Mutating a nanobody against tRNA 2-thiouridine synthesizing protein E

The target is a Desulfovibrionaceae protein described as tRNA 2-thiouridine synthesizing protein E, or the gamma subunit of dissimilatory sulfite reductase. The binder is a nanobody of 126 residues.

Target sequence: MAEISFQGKTFEVDEDGFLLRFDDWCPEWMEFVKESEGIAEITPDHQKILDFLQDYYKKNGIAPMVRILSKNTGYKLKEVYELFPSGPGKGACKMAGLPKPTGCV

Starting design: QVQLVETGGGLVQPGGSLRLSCTASGFTFSIRYMRWVRQAPGKGLEWLSGILGKTGATTYADSVKGRFTISRDNAKNTLYLQMNSLQPDDTAVYFCAATSKRGVAYLISVEGIDYWGQGTQVTVSS

Co-folded model of the target and the binder:
């Protein structure tokens, strides 16, 4: 358990750096993960993936499997790693504020 | 060539305060993720706090949040840890650590440390 402070916001995270509560997500969380991952800017391609992840999670209560992410966004796994250096789970799902995924590779 | 040197440790009474400093050389300090880690007698490494380079994001383990404050002075290549309300179980060797790795994990754990200081002893006792 840890606390992160960034740009006047505080976030509680698990031992792997995932938000404890999805409802704590805000744009400052996205910026924190972007900065910590060394991503220069959030592009429309990043945002498409993040929006899908959040919408899927709101509807289903779990993160999508990578195959579902790829089918619905059109990005292959290689392209997800190009956008999110830590990958779909530790990168994209984390930035989207999803809990540590069991199905997102 | 990389060097991290901690100072400011010592003996303090319970409830007291100390400020640790870590002077860095041999790398670009301003962009480097920095952490404080401690090792109590007979225990493993415990991550305490982390700080991003220029953006000022800070992280704290629950065991020290509200009592410890991490900061950095990029002009002086120096990392700080202000420790307040010290208790006997804060007794440990305190290490400054640096990494070139990117990711949230390298701000909230002991993973991926590239460089360590020699450590400075903090003893909290009556």

Residues are numbered sequentially along each chain, not by an antibody convention. Every structure and every effect on binding described here is computed rather than measured.

The starting design sits against the target's N-terminal strand and the helix carrying Phe32, Glu35, Ser36 and Glu37. Binder Thr58 and Tyr60 pair their backbones with target Ser5 and Glu3, while framework residues Trp47, Asp62 and Lys65 rest on target Ala2, Met1 and Glu3. From CDR2, Leu52, Thr55, Ala57 and Thr59 together cover target Ile4, Phe6, Phe32 and Glu35.

Tyr33 of CDR1 hydrogen-bonds to the backbone of target Glu35 and Ser36. In CDR3, Arg102 lies on target Glu37, and Gly103 shares a backbone hydrogen bond with target Ser36. Binder Val104 meets target Phe32 and Lys94, binder Leu107 also meets Phe32, and binder Ile108 touches target Asp16. Each round mutates the parent sequence, meaning the best design so far.

Round 1. With leucine in place of Gly103 in CDR3, predicted binding strength seems far lower than for the parent sequence. Glycine bonds through its backbone to target Ser36, whereas the variant cannot be placed reliably on the target. So close an approach of two backbones may leave little room for a branched side chain. Glycine stays.

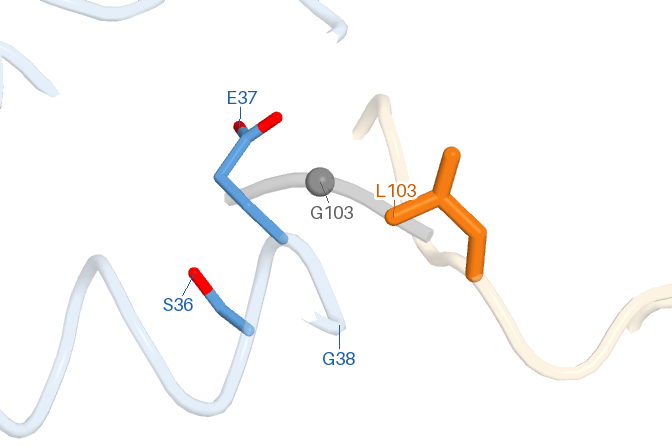
Leucine (orange) in place of binder Gly103 (gray), laid onto the parent's pose beside target Ser36, Glu37 and Gly38 (blue). Throughout, dashed lines are the polar contacts of just the one model drawn; some don't hold up in repeat predictions, and the text doesn't count them.

Round 2. Lysine in place of Arg102 in CDR3 is predicted to be affinity-enhancing. Arginine rests against target Glu37, while lysine keeps the positive charge but only grazes Ser36, Glu37 and Gly38. Elsewhere, binder Val104 gains a backbone hydrogen bond to target Glu37, and binder Leu52 leaves target Phe32. The slimmer side chain may let the loop settle differently. This variant becomes the parent sequence.

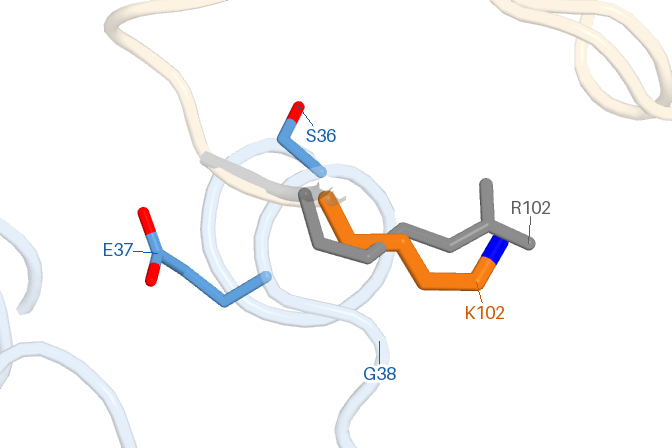
Lysine in place of binder Arg102, with target Ser36, Glu37 and Gly38.

Round 3. With isoleucine in place of Thr59 in CDR2, the interface is expected to become weaker. Threonine touches target Ile4, and isoleucine reaches Phe32 as well. Binder Leu52 also gains contact with target Phe32 and Glu35, and binder Lys54 gains a backbone hydrogen bond to that glutamate. These added contacts do not explain the decline, and threonine is retained.

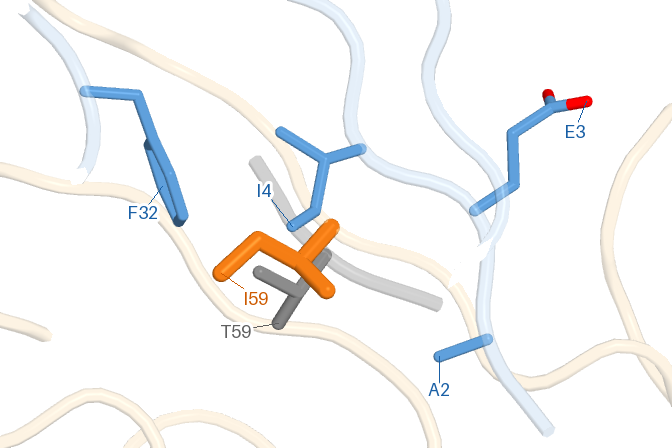
Isoleucine in place of binder Thr59, with target Ala2, Glu3, Ile4 and Phe32.

Round 4. The prediction is that glycine in place of Ile108 in CDR3 greatly weakens binding. Isoleucine leans on Asp16 in a target loop, and without it no dependable binding arrangement emerges. Glycine removes packing surface and adds backbone freedom, either of which could unsettle CDR3. The mutation is dropped.

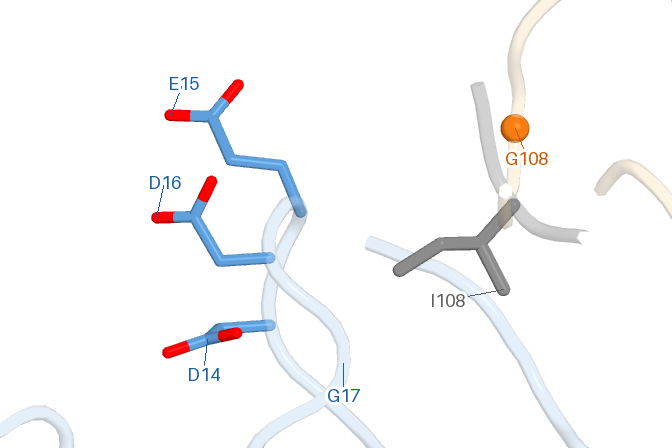
Glycine in place of binder Ile108, with target Asp14, Glu15, Asp16 and Gly17.

Round 5. Predicted affinity goes up with arginine in place of Tyr33 in CDR1. Like tyrosine, arginine lies against target Ser36 and hydrogen-bonds to the backbone of Glu35 and Ser36. Its charged guanidinium group may better suit the carbonyl oxygens near this acidic helix end. Binder Lys102, Val104 and Ile108 also gain packing against target Glu37, Gly17 and Ala2, respectively, although Val104 loses its hydrogen bond to Glu37. Arg33 joins Lys102 in the parent sequence.

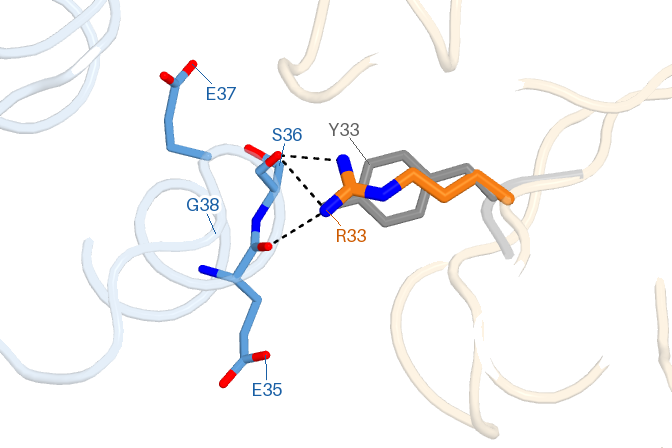
Arginine in place of binder Tyr33, with target Glu35, Ser36, Glu37 and Gly38.

Round 6. With tyrosine in place of binder Gly103, computed binding strength appears far below that of the parent sequence. Where glycine bonds to the backbone of target Ser36, the variant's position is too uncertain to assign contacts. An aromatic ring is probably hard to accommodate so near the helix, and the parent sequence stands.

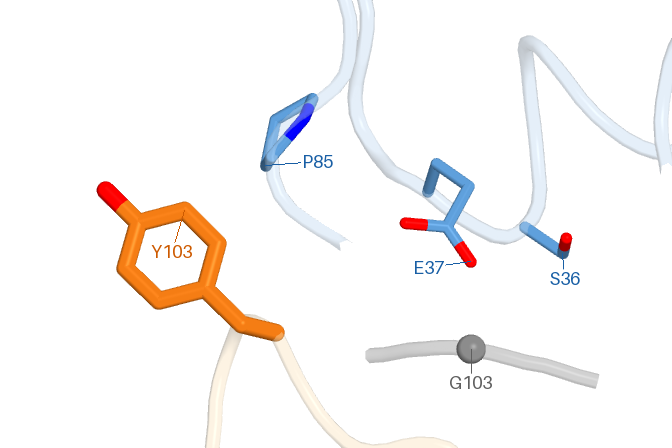
Tyrosine in place of binder Gly103, laid onto the parent's pose beside target Ser36, Glu37 and Pro85.

Round 7. Tyrosine in place of binder Ile108 is modelled as strongly affinity-reducing. Isoleucine now touches both target Ala2 and Asp16, but the tyrosine variant finds no convincing fit. Taken with round 4, this suggests a site that needs a side chain of moderate size. Isoleucine is kept.

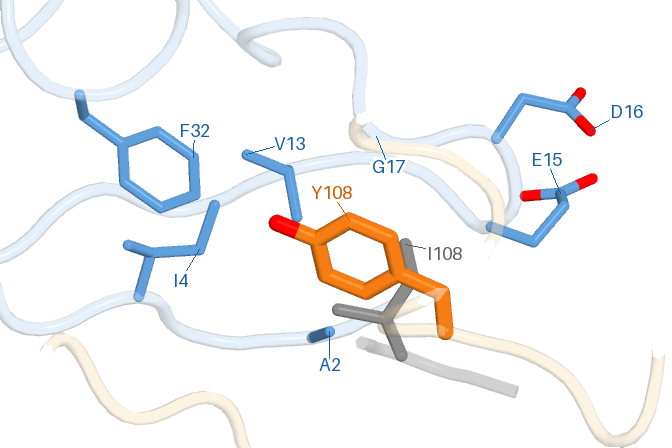
Tyrosine in place of binder Ile108, with target residues including Ala2, Ile4, Asp16 and Phe32.

Round 8. With glutamate in place of Val104 in CDR3, the modelled interface becomes much weaker. Valine nestles against target Gly17, Phe32 and Lys94. Glutamate touches target Ile4, Gly17 and Phe32 and forms a salt bridge with Lys94, while binder Ile108 loses target Ala2. Burying a carboxylate among nonpolar groups probably costs more than the salt bridge returns. Valine remains.

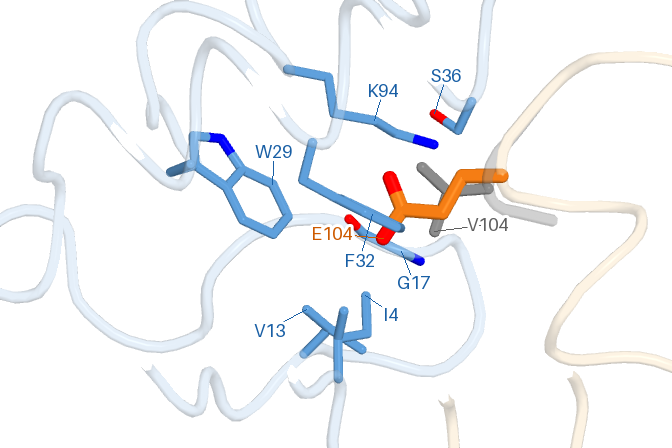
Glutamate in place of binder Val104, with target residues including Ile4, Gly17, Phe32 and Lys94.

Round 9. The expectation is that serine in place of Leu107 in CDR3 weakens binding severely. Leucine lies against the ring of target Phe32, whereas the serine variant has no well-defined placement. A small polar side chain presumably cannot supply the same hydrophobic cover. The mutation is set aside.

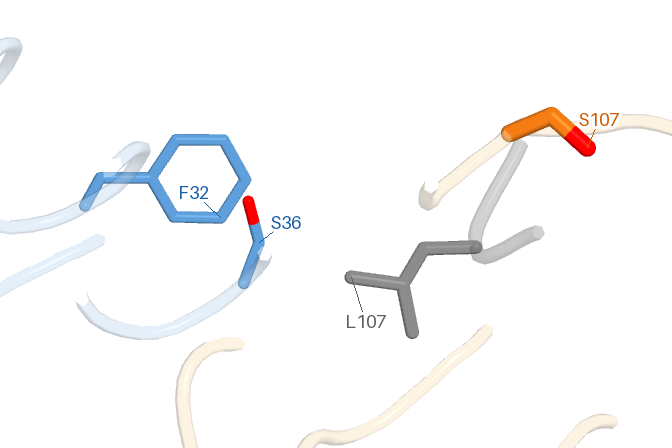
Serine in place of binder Leu107, laid onto the parent's pose beside target Phe32 and Ser36.

Round 10. Predicted affinity falls sharply with histidine in place of binder Gly103. The backbone hydrogen bond to target Ser36 gives way to glancing contacts with Ser36, Glu37 and Ser86. The ring may hold the loop off the helix while offering little in exchange. The parent sequence is unchanged.

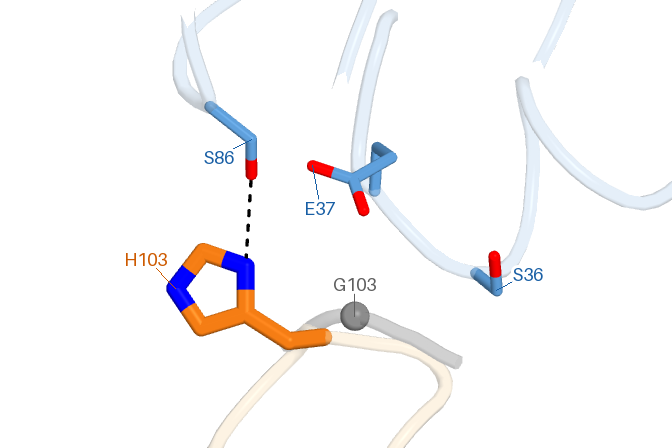
Histidine in place of binder Gly103, with target Ser36, Glu37 and Ser86.

Round 11. With glycine in place of binder Val104, modelled binding strength seems far lower than for the parent sequence. Valine's packing against target Gly17, Phe32 and Lys94 disappears, and glycine merely brushes Ser36 and Glu37. Binder Asp62 gains a backbone hydrogen bond with target Met1, but binder Ile108 loses target Ala2. Lost nonpolar packing is the likely cause, and valine stays.

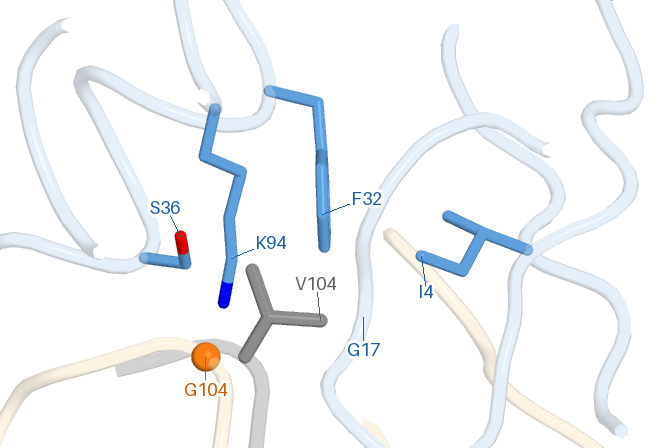
Glycine in place of binder Val104, with target Ile4, Gly17, Phe32, Ser36 and Lys94.

Round 12. Histidine in place of Ala57 in CDR2 is computed to be strongly affinity-reducing. The alanine methyl group tucks against target Phe6 and Phe32, and with histidine no trustworthy complex emerges. The space beside these rings is probably too tight for a larger, more polar group. Alanine is retained.

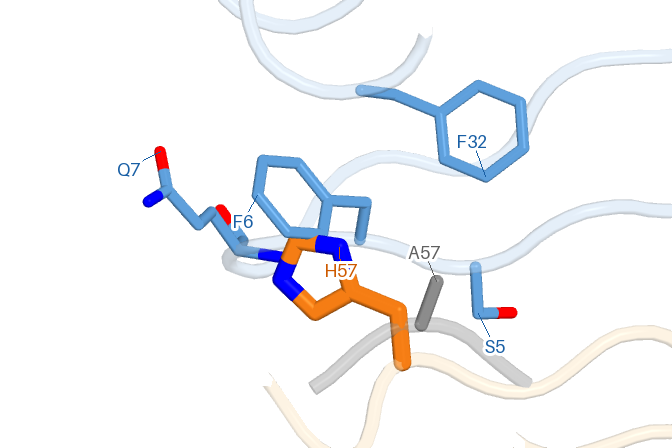
Histidine in place of binder Ala57, laid onto the parent's pose beside target Ser5, Phe6, Gln7 and Phe32.

Round 13. With arginine in place of binder Ile108, the interface is predicted to become much weaker. Isoleucine contacts target Ala2 and Asp16, while the arginine variant cannot be positioned with confidence. Although the neighboring target loop is acidic, the results for glycine, tyrosine and arginine together suggest that compact nonpolar shape matters more here than complementary charge. The mutation is discarded.

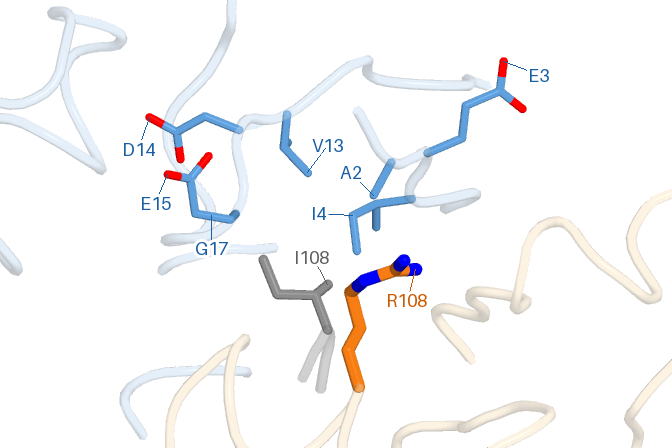
Arginine in place of binder Ile108, with target residues including Ala2, Val13, Asp14 and Glu15.

Round 14. The prediction is that asparagine in place of binder Gly103 weakens binding. It preserves the backbone bond with target Ser36 and adds hydrogen bonds to Glu37, Ser86 and Lys94, but binder Leu107 loses target Phe32. The new bonds may partly offset the cost of a side chain here, which would explain a milder decline than with leucine, tyrosine or histidine. Glycine is kept.

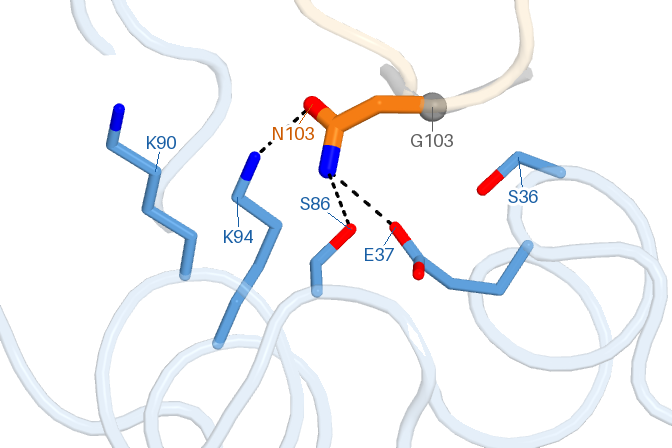
Asparagine in place of binder Gly103, with target Ser36, Glu37, Ser86, Lys90 and Lys94.

Round 15. Predicted affinity rises with serine in place of Thr55 in CDR2. Threonine touches the target in the starting design but has no consistent contact in the current parent sequence. Serine rests on target Phe6 and makes both backbone and side-chain hydrogen bonds to Glu35, while binder Leu52 regains target Phe32. Removing a methyl group may let the loop and its hydroxyl sit closer. Ser55 is carried forward.

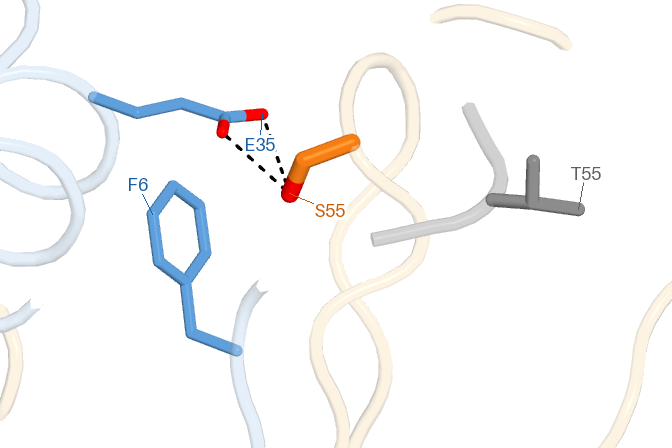
Serine in place of binder Thr55, with the previous binder laid onto the new pose beside target Phe6 and Glu35.

Round 16. With proline in place of Ala105 in CDR3, computed binding strength seems about level with the parent sequence. Alanine has no persistent contact, and proline only skims target Asp16 and Lys94. This apparently peripheral position accepts a more rigid residue without clear benefit, so alanine stays.

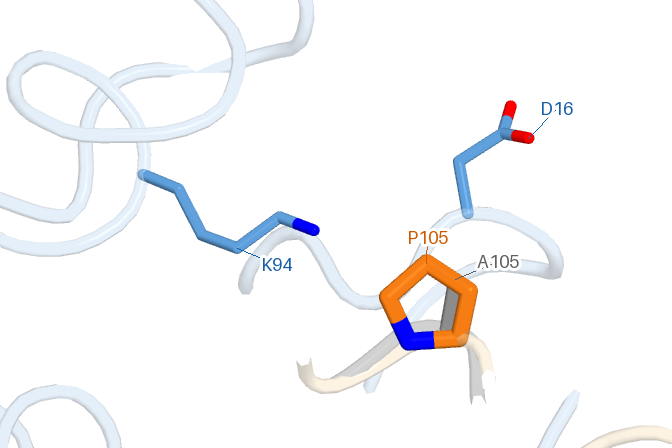
Proline in place of binder Ala105, with target Asp16 and Lys94.

Round 17. Serine in place of binder Gly103 is predicted to be strongly affinity-reducing. Both residues make the backbone hydrogen bond with target Ser36, so the contacts do not explain the loss. Nor does size alone, since the larger asparagine fares less badly. The loop may need a backbone conformation that glycine adopts most easily. The mutation is not kept.

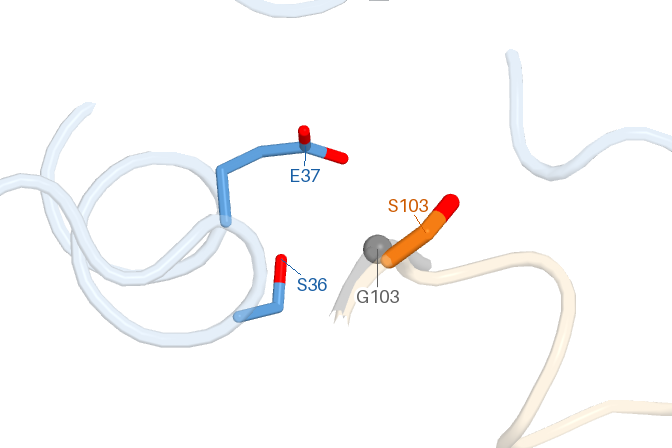
Serine in place of binder Gly103, with target Ser36 and Glu37.

The best design overall is that of round 15, which carries arginine in place of Tyr33, serine in place of Thr55 and lysine in place of Arg102. It is predicted to bind far better than the starting design, and its interface is modelled with confidence.

Final design: QVQLVETGGGLVQPGGSLRLSCTASGFTFSIRRMRWVRQAPGKGLEWLSGILGKSGATTYADSVKGRFTISRDNAKNTLYLQMNSLQPDDTAVYFCAATSKKGVAYLISVEGIDYWGQGTQVTVSS

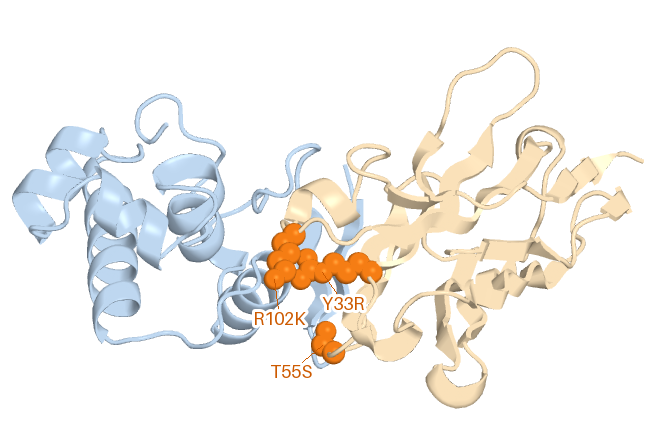
The whole final complex, with the target in pale blue, the binder in pale orange and the side chains that differ from the start as orange spheres.

The predictions favor a binder that covers target Phe32 and its surroundings with closely fitting nonpolar side chains. On the binder, this means a small alanine at 57, valine at 104 and leucine at 107, with isoleucine at 108 against target Ala2 and Asp16. The final design also keeps the backbone pairing of binder Thr58 and Tyr60 with the target's first strand and shows a salt bridge from binder Lys65 to target Glu3, though no round tests these positions.

Around target Glu35 to Gly38, the predictions favor hydrogen bonding and a close approach. Binder position 33 does better with arginine than tyrosine, 55 with serine than threonine, and 102 with lysine than arginine, while glycine at 103 outperforms every replacement tried. The changes to avoid in the binder are a side chain at 103, histidine at 57, isoleucine at 59, a small polar residue at 107, negative charge or no side chain at 104, and either a much larger side chain or none at 108. Added hydrogen bonds and salt bridges are not favored where they come at the expense of the nonpolar fit around target Phe32.